# Mutations of a nanobody modelled against a GAF domain-containing protein

The target is a GAF domain-containing protein from Bacillaceae: MKKSDFLDGLRLEIGLAYDYAENKDDFMVRVLKTIHAINKKKVILTIHSYNQGEYTLSYALGMKGLSKEEEELGRGFLFINRLKAVTYVRKNRDHVLFLPLYEEGEAAYVITIKLIGIDYEFTKQDMIFADELIHFIESKRSSF

The starting binder is a nanobody, numbered sequentially along its chain: EVQLVESGGGLVQAGGSLRLSCVASGITISGKNMAWYRQPPGNERDWVATIIYEYEIYADSVKGRFTVSRDNAKNTLYLQMNSLEPEDTATYYCWDDKNKIWGQGTLVTVSS

A model of the two together, with the target as the first chain:
Amino acid sequence: MKKSDFLDGLRLEIGLAYDYAENKDDFMVRVLKTIHAINKKKVILTIHSYNQGEYTLSYALGMKGLSKEEEELGRGFLFINRLKAVTYVRKNRDHVLFLPLYEEGEAAYVITIKLIGIDYEFTKQDMIFADELIHFIESKRSSF
Amino acid sequence: EVQLVESGGGLVQAGGSLRLSCVASGITISGKNMAWYRQPPGNERDWVATIIYEYEIYADSVKGRFTVSRDNAKNTLYLQMNSLEPEDTATYYCWDDKNKIWGQGTLVTVSS
Repeated sequence: MKKSDFLDGLRLEIGLAYDYAENKDDFMVRVLKTIHAINKKKVILTIHSYNQGEYTLSYALGMKGLSKEEEELGRGFLFINRLKAVTYVRKNRDHVLFLPLYEEGEAAYVITIKLIGIDYEFTKQDMIFADELIHFIESKRSSF
Repeated sequence: EVQLVESGGGLVQAGGSLRLSCVASGITISGKNMAWYRQPPGNERDWVATIIYEYEIYADSVKGRFTVSRDNAKNTLYLQMNSLEPEDTATYYCWDDKNKIWGQGTLVTVSS
């Protein structure tokens, strides 16, 4: 899987997900399935939803089920209120993207994307592109 | 009873280094979501760094200068602070996400 194909595919597929979605929840499910489908064997996804001061796991798509680590990554995002943009971390060949989704000025969801066993790394330009995609998702979600 | 006790703060000149420690008791910190925060004088508490399992996430203001780590055998969380600047002056707090518990804090003063 090429990095550029992953990001370009996301933009196209999110636009299609919006066009076919019946409501906000259907849209988010379609977005997650689209991201996962790019490479089911190497992509793990979670969404944590904010409720009463706590982020809880709302959705997960993974290779063969989630480890405790994978379930908790998005929850850990609660500590980084000051980082309200797409955040990228790398450990060896594993990559984690945190994509915060905002409602009414507060982070309401965090999408966590873990890419496993990937040799390329994301550049500053790729992070700008990912940030544009999350803002696109926010805009389309708010149109429902 | 769960307790977090920070230490290692002090007075240091700009450009200097300090290592803060947070010793946990009543819980095992291995794999846990833990963080460092700091509160500059007269300001709100700001996030500094988070560690969960093997991943470390840093605030932009400290990235490249600070390193969070843990020693599971000693049940201790560390914050290595290098290239300190006067704006790093703050009381530093350790936080345990699961139990929602703060440490008592350790004061770091960076002089010009």

All structures and effects described here are computational predictions, and no binding has been measured.

## Y53L and E54Y

In the binder's CDR2, Y53 packs against target K68 and E69, while E54 rests on target K91, near the like charges of E69 and D94. The predicted consequence of Y53L and E54Y is weakened binding. No reliable pose emerges, so it is unclear whether the missing ring at 53 or the added ring at 54 is responsible. The starting design remains the baseline.

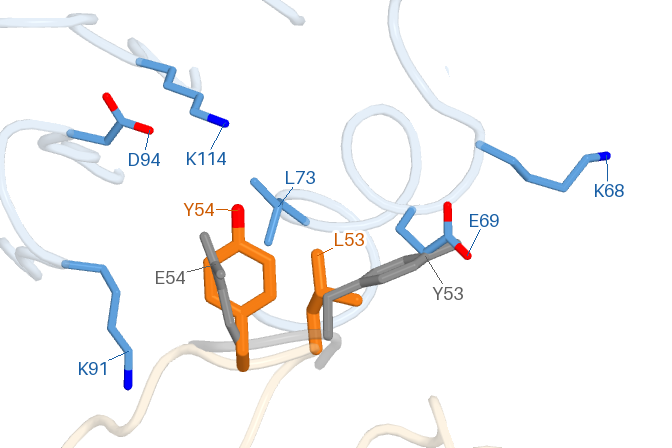
Y53L and E54Y near target K68, E69, K91 and D94, with old side chains gray, new ones orange and target residues blue. Each close-up shows one of several predicted models, with close polar atoms joined by dashes; some don't hold up in repeat predictions, and the text doesn't count them.

## A35V and I57K

Binder A35, in CDR1, touches F79 on a target helix, and I57, in CDR2, touches V89 on a target strand. The binder is changed by A35V and I57K, and what follows for predicted binding is impairment. The mutant cannot be placed with confidence. Lysine may suit the nonpolar strand surface poorly, or valine may crowd F79.

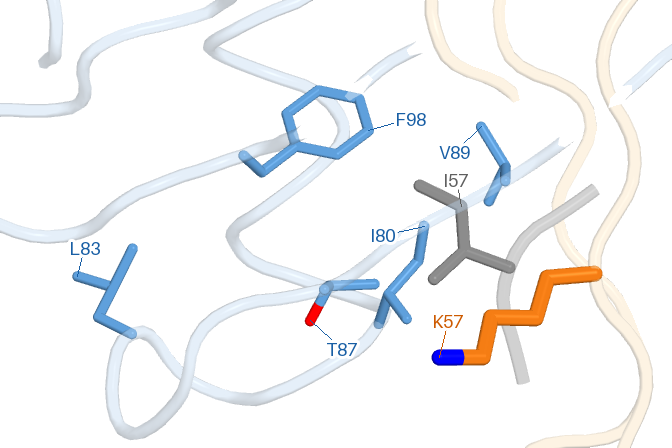
I57K beside target I80, L83, T87 and V89.

## N33S and D97P

Binder N33 (CDR1) and D97 (CDR3) both pack against target F79, and D97 also forms a salt bridge with target R75. Once N33S and D97P are adopted, the binder is predicted to bind more tightly, and this mutant becomes the baseline.

S33 hydrogen-bonds to target E72, while P97 keeps the F79 contact without the salt bridge. Binder W95 leaves F79, and binder K100 no longer sits near the like charge of R75. The new hydrogen bond, reduced repulsion and a stiffer loop could all contribute.

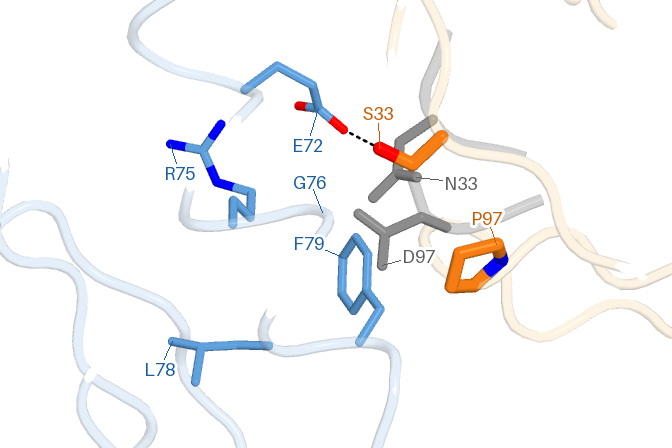
N33S and D97P with target E72, R75, G76 and F79.

## E56T and K98Y

Binder E56 (CDR2) only grazes target V89, and K98 (CDR3) only grazes target F79. Following E56T and K98Y, the modelled complex is more stable, and both mutations are carried forward.

T56 stays peripheral, but Y98 hydrogen-bonds to target E72 and packs against R75 and F79. Tyrosine plausibly suits this mixed surface by offering both a broad ring and a hydroxyl, although its effect is not separated from that of E56T.

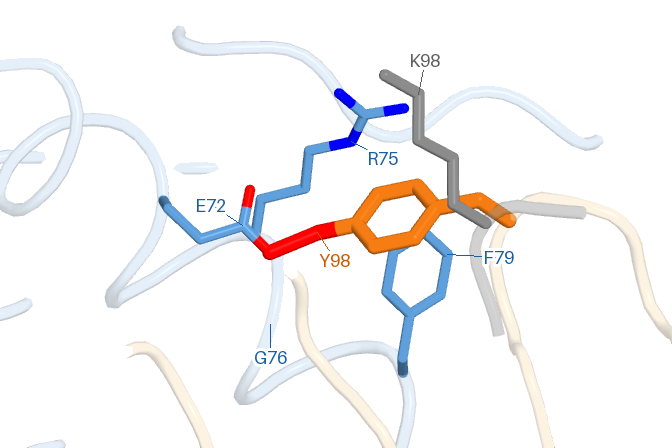
K98Y with target E72, R75, G76 and F79.

## T56W and W95M

Binder T56 lies at the edge of target V89, and binder W95 now has no consistent target contact. With T56W and W95M in place, the binder is predicted to underperform the baseline by a wide margin. No dependable pose is found, and the earlier contacts do not explain the loss. W95 might support the nanobody's own structure.

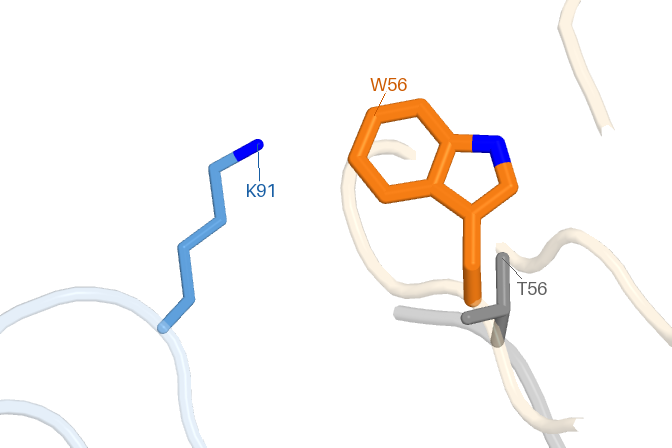
T56W near target K91.

## T50M and Y98W

Binder T50, in CDR2, packs against target I80, while Y98 bonds to target E72 and covers R75 and F79. The computed consequence of T50M and Y98W is weakened binding, so the baseline stands.

M50 reaches target G76 as well as I80. W98 retains the packing but loses the hydrogen bond, and binder Y53 also loses contact with E72. Aromatic bulk may therefore be insufficient at 98, though methionine could share the responsibility.

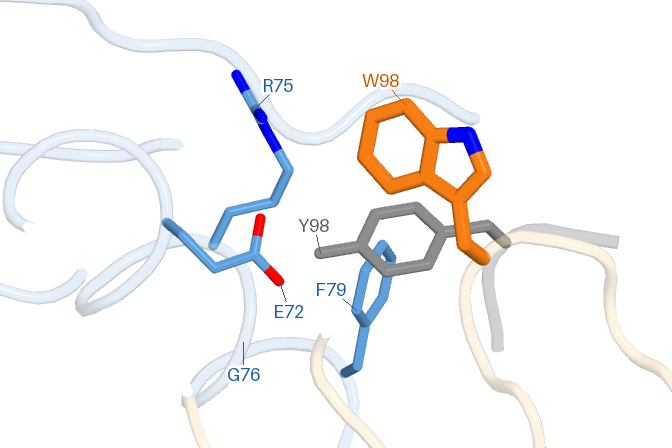
Y98W with target E72, R75, G76 and F79.

## S33N and Y98K

Binder S33 holds target E72 through backbone and side-chain hydrogen bonds, and Y98 supplies another. The binder is changed by S33N and Y98K, both returns to the starting residues. What follows in the prediction is severe impairment.

N33 merely packs against target G76, K98 finds no lasting partner, and binder I52 loses contact with E72. The loss of these bonds to the glutamate is a likely cause.

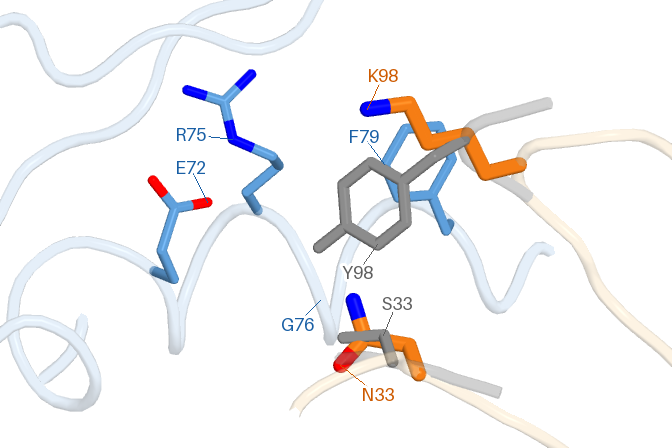
S33N and Y98K with target E72, R75, G76 and F79.

## Y53W and Y98L

Binder Y53 lies against target K68, E69 and E72, and Y98 spans target E72, R75 and F79. Once Y53W and Y98L are adopted, the binder is expected to bind much more loosely. Its placement is uncertain. Leucine cannot supply the hydrogen bond to E72, and tryptophan may fit the charged helix surface less well than tyrosine.

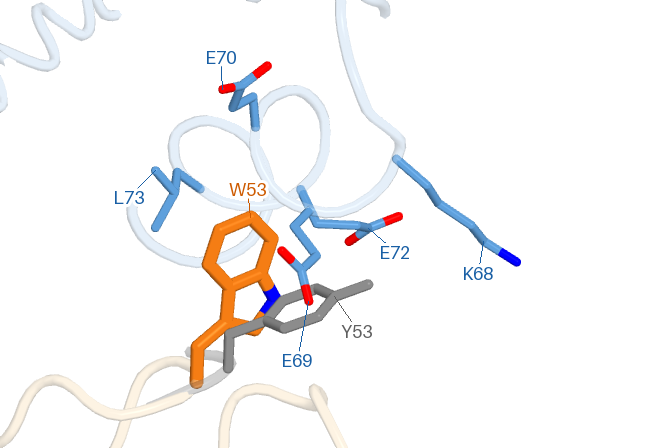
Y53W beside target K68, E69, E72 and L73.

## S33K and Y98R

Binder S33 and Y98 share target E72 as a hydrogen-bond partner. Following S33K and Y98R, the complex is predicted to be far less stable, with no credible pose. Although positive charges might seem to complement E72, lysine may be too long for position 33, and arginine at 98 could be repelled by target R75.

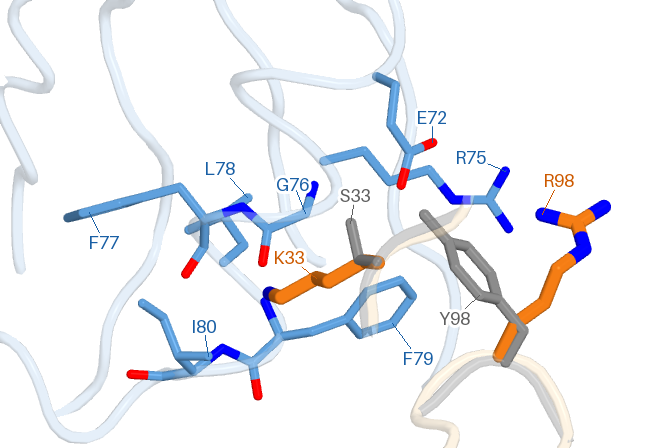
S33K and Y98R laid onto the baseline pose, near target E72, R75, G76 and F79.

## I52T and Y98S

Binder I52, in CDR2, nestles among E72, L73, G76 and F77 on the target helix, while Y98 covers nearby R75 and F79 and bonds to E72. With I52T and Y98S in place, the modelled binder falls far short of the baseline. No pose is well defined. Both replacements probably sacrifice nonpolar packing, and serine's hydroxyl has much less reach than tyrosine's.

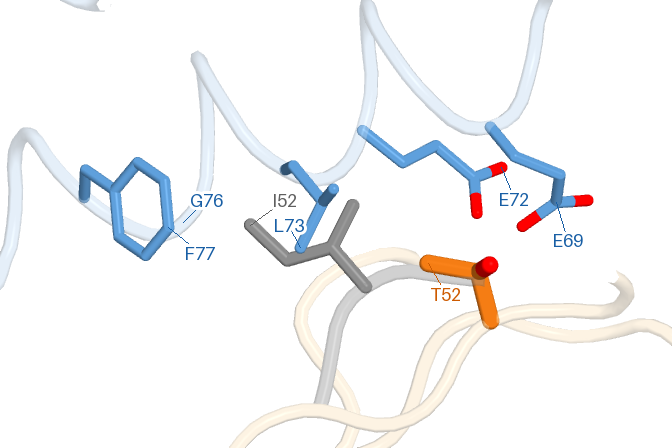
I52T among target E72, L73, G76 and F77.

## S33P and Y98K

Binder S33 engages target E72 partly through its backbone, and Y98 does so through its side chain. The predicted consequence of S33P and Y98K is greatly weakened binding.

P33 packs against target G76, and K98 just brushes F79. Binder I52, E54 and Y55 also lose interactions with target E72, K91 and R90, respectively. Proline has neither a hydroxyl nor a backbone NH, which probably compounds the loss of the tyrosine.

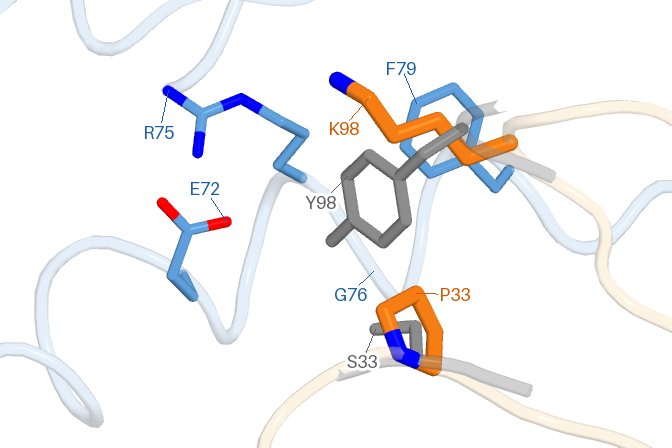
S33P and Y98K with target E72, R75, G76 and F79.

## S33R and T50F

Binder S33 and T50 are small residues facing the target helix, at E72 and I80 respectively. The binder is changed by S33R and T50F, and what follows for computed binding is major impairment. The mutant has no trustworthy pose. Two large side chains may simply hold the helix too far away.

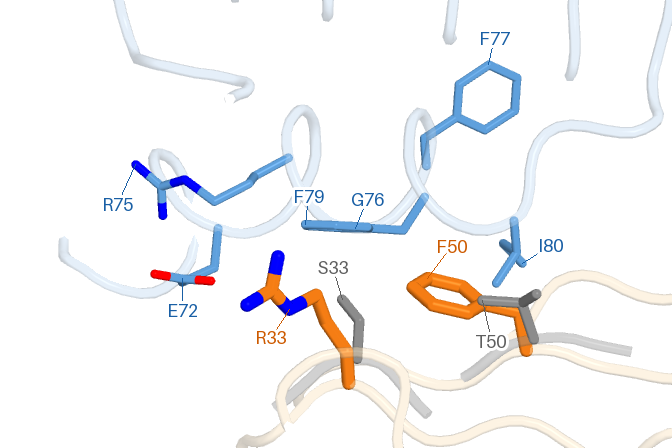
S33R and T50F near target E72, G76, F79 and I80.

## Y53M and Y55D

Binder Y53 contacts target K68, E69 and E72. Y55, also in CDR2, hydrogen-bonds to target E69 and bridges the helix at L73 and the strands at V89, R90, K91 and V96. Once Y53M and Y55D are adopted, the binder is predicted to bind far more loosely.

The pose shifts. M53 still touches E69 and E72, while D55 forms a salt bridge with R90 and a hydrogen bond with target Y88, but sits near the like charge of E69. Binder S33 loses its side-chain bond to E72. The new polar contacts apparently cannot replace the broad aromatic packing.

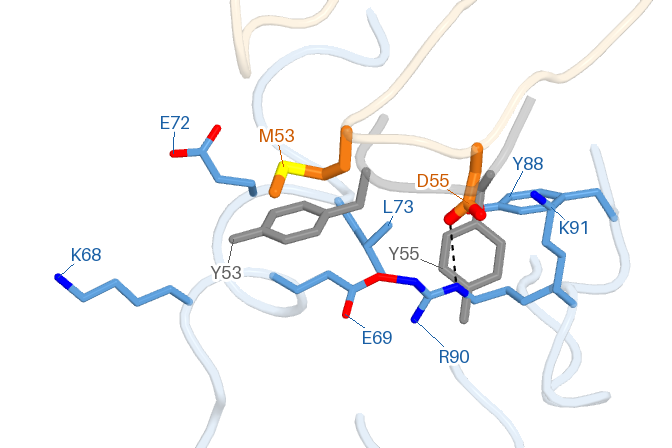
Y53M and Y55D with target E69, E72, Y88 and R90.

## Y53H and Y55K

Binder Y53 rests on the charged end of the target helix, and Y55 fits between that helix and the strands. Following Y53H and Y55K, the computed complex is much less stable, and its arrangement is unresolved. Lysine could in principle pair with target E69, but it would probably be a poor neighbour for L73, V89 and V96.

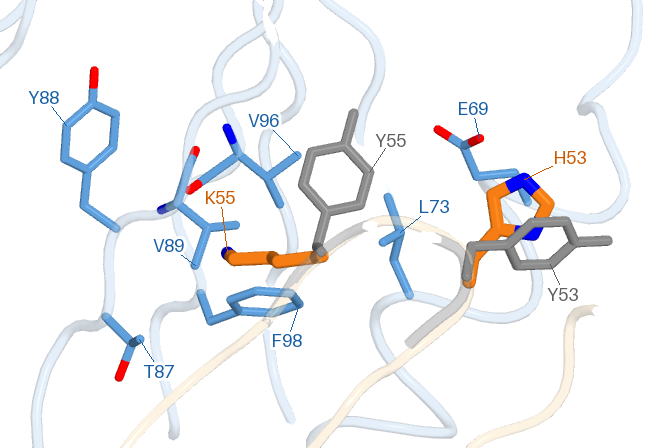
Y53H and Y55K laid onto the baseline pose, near target E69, L73, V89 and V96.

## Y55G and Y98F

Binder Y55 and Y98 each combine ring packing with a hydrogen bond, to target E69 and E72 respectively. With Y55G and Y98F in place, the binder is expected to underperform the baseline greatly. No convincing pose appears. Glycine removes a whole side chain and phenylalanine only a hydroxyl, so this mutant cannot establish what that hydroxyl alone is worth.

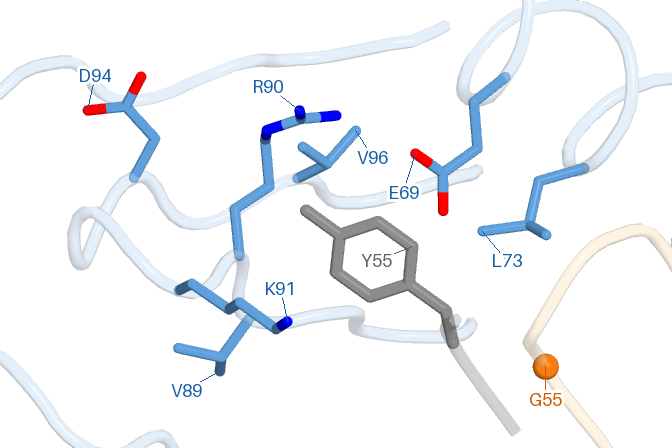
Y55G with target E69, L73, V89, K91 and V96.

## T50I and T56V

Binder T50 packs against target I80, and T56 makes only glancing contact with target V89. The predicted consequence of T50I and T56V is strengthened binding, and the mutant becomes the baseline.

I50 touches both I80 and L83, the latter in a target loop, while V56 remains marginal. Binder I52 trades contact with target E72 for target F98. Isoleucine probably fills this nonpolar patch better than threonine, though V56 may also contribute.

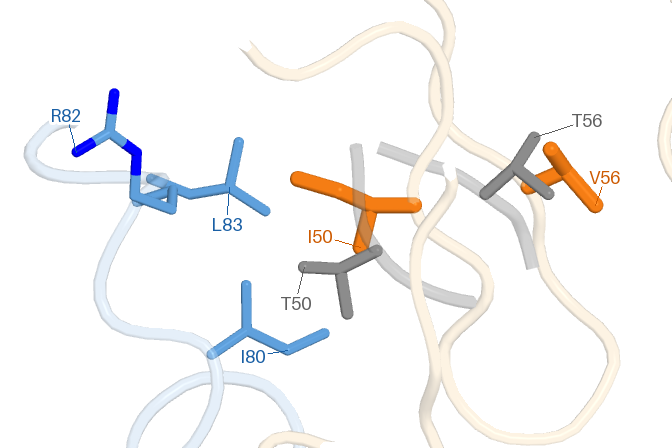
T50I and T56V, with target I80, R82 and L83.

## P97D and Y98K

Binder P97 packs against target F79 and I80, beside Y98 on E72, R75 and F79. The binder is changed by P97D and Y98K, restoring the original CDR3. What follows for predicted binding is a large impairment.

D97 regains the R75 salt bridge and touches F79, but K98 makes no sustained contact, and binder I52 leaves target F98. The salt bridge seems a poor substitute for what proline and tyrosine provide together.

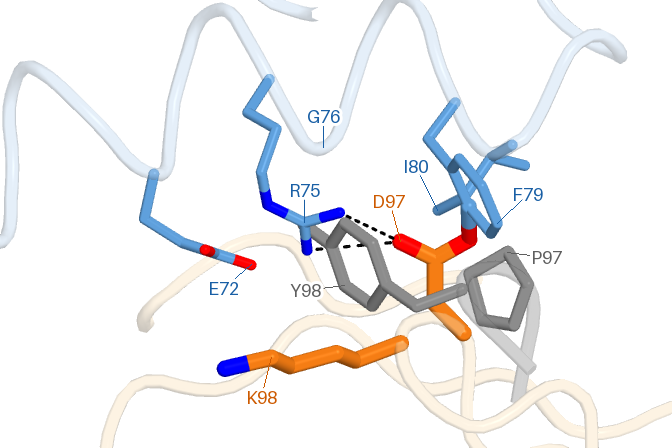
P97D and Y98K with target E72, R75, F79 and I80.

## The resulting design and the target's preferences

The best design carries N33S, T50I, E56V, D97P and K98Y. It is predicted to bind far better than the starting nanobody, with moderate confidence in the modelled interface.

Its sequence is: EVQLVESGGGLVQAGGSLRLSCVASGITISGKSMAWYRQPPGNERDWVAIIIYEYVIYADSVKGRFTVSRDNAKNTLYLQMNSLEPEDTATYYCWDPYNKIWGQGTLVTVSS

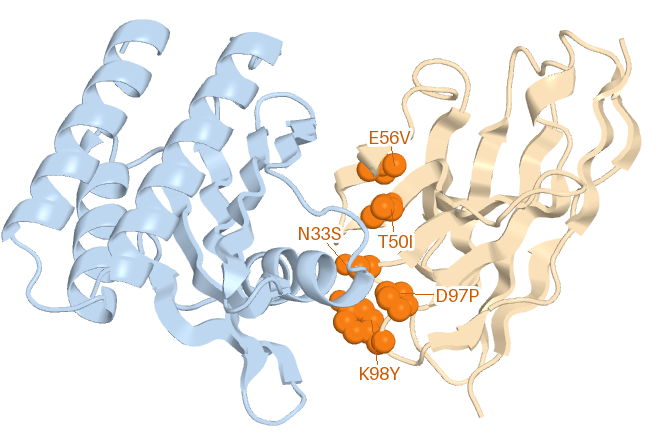
The final complex, with the target pale blue, the binder pale orange and side chains differing from the start as orange spheres.

The predictions favor a binder that hydrogen-bonds to the target helix's glutamates while covering the adjacent nonpolar surface. Target E72 is best served by a small serine at binder position 33 and a tyrosine at 98, whose ring also covers R75 and F79. Binder Y55 bonds to E69 and spans helix and strands, with Y53 alongside. Isoleucines at 50, 52 and 57, together with P97, cover the patch formed by target L73, F77, F79, I80, L83 and V89. Binder D46 and E54 add salt bridges to target R82 and K91.

Because every mutant pairs two mutations, preferences at single positions remain inferences. The predictions argue against bulk or proline at 33, methionine or phenylalanine at 50, charged or polar replacements at 52, 55 and 57, and giving up the tyrosines at 53, 55 or 98, even for a charge that looks complementary.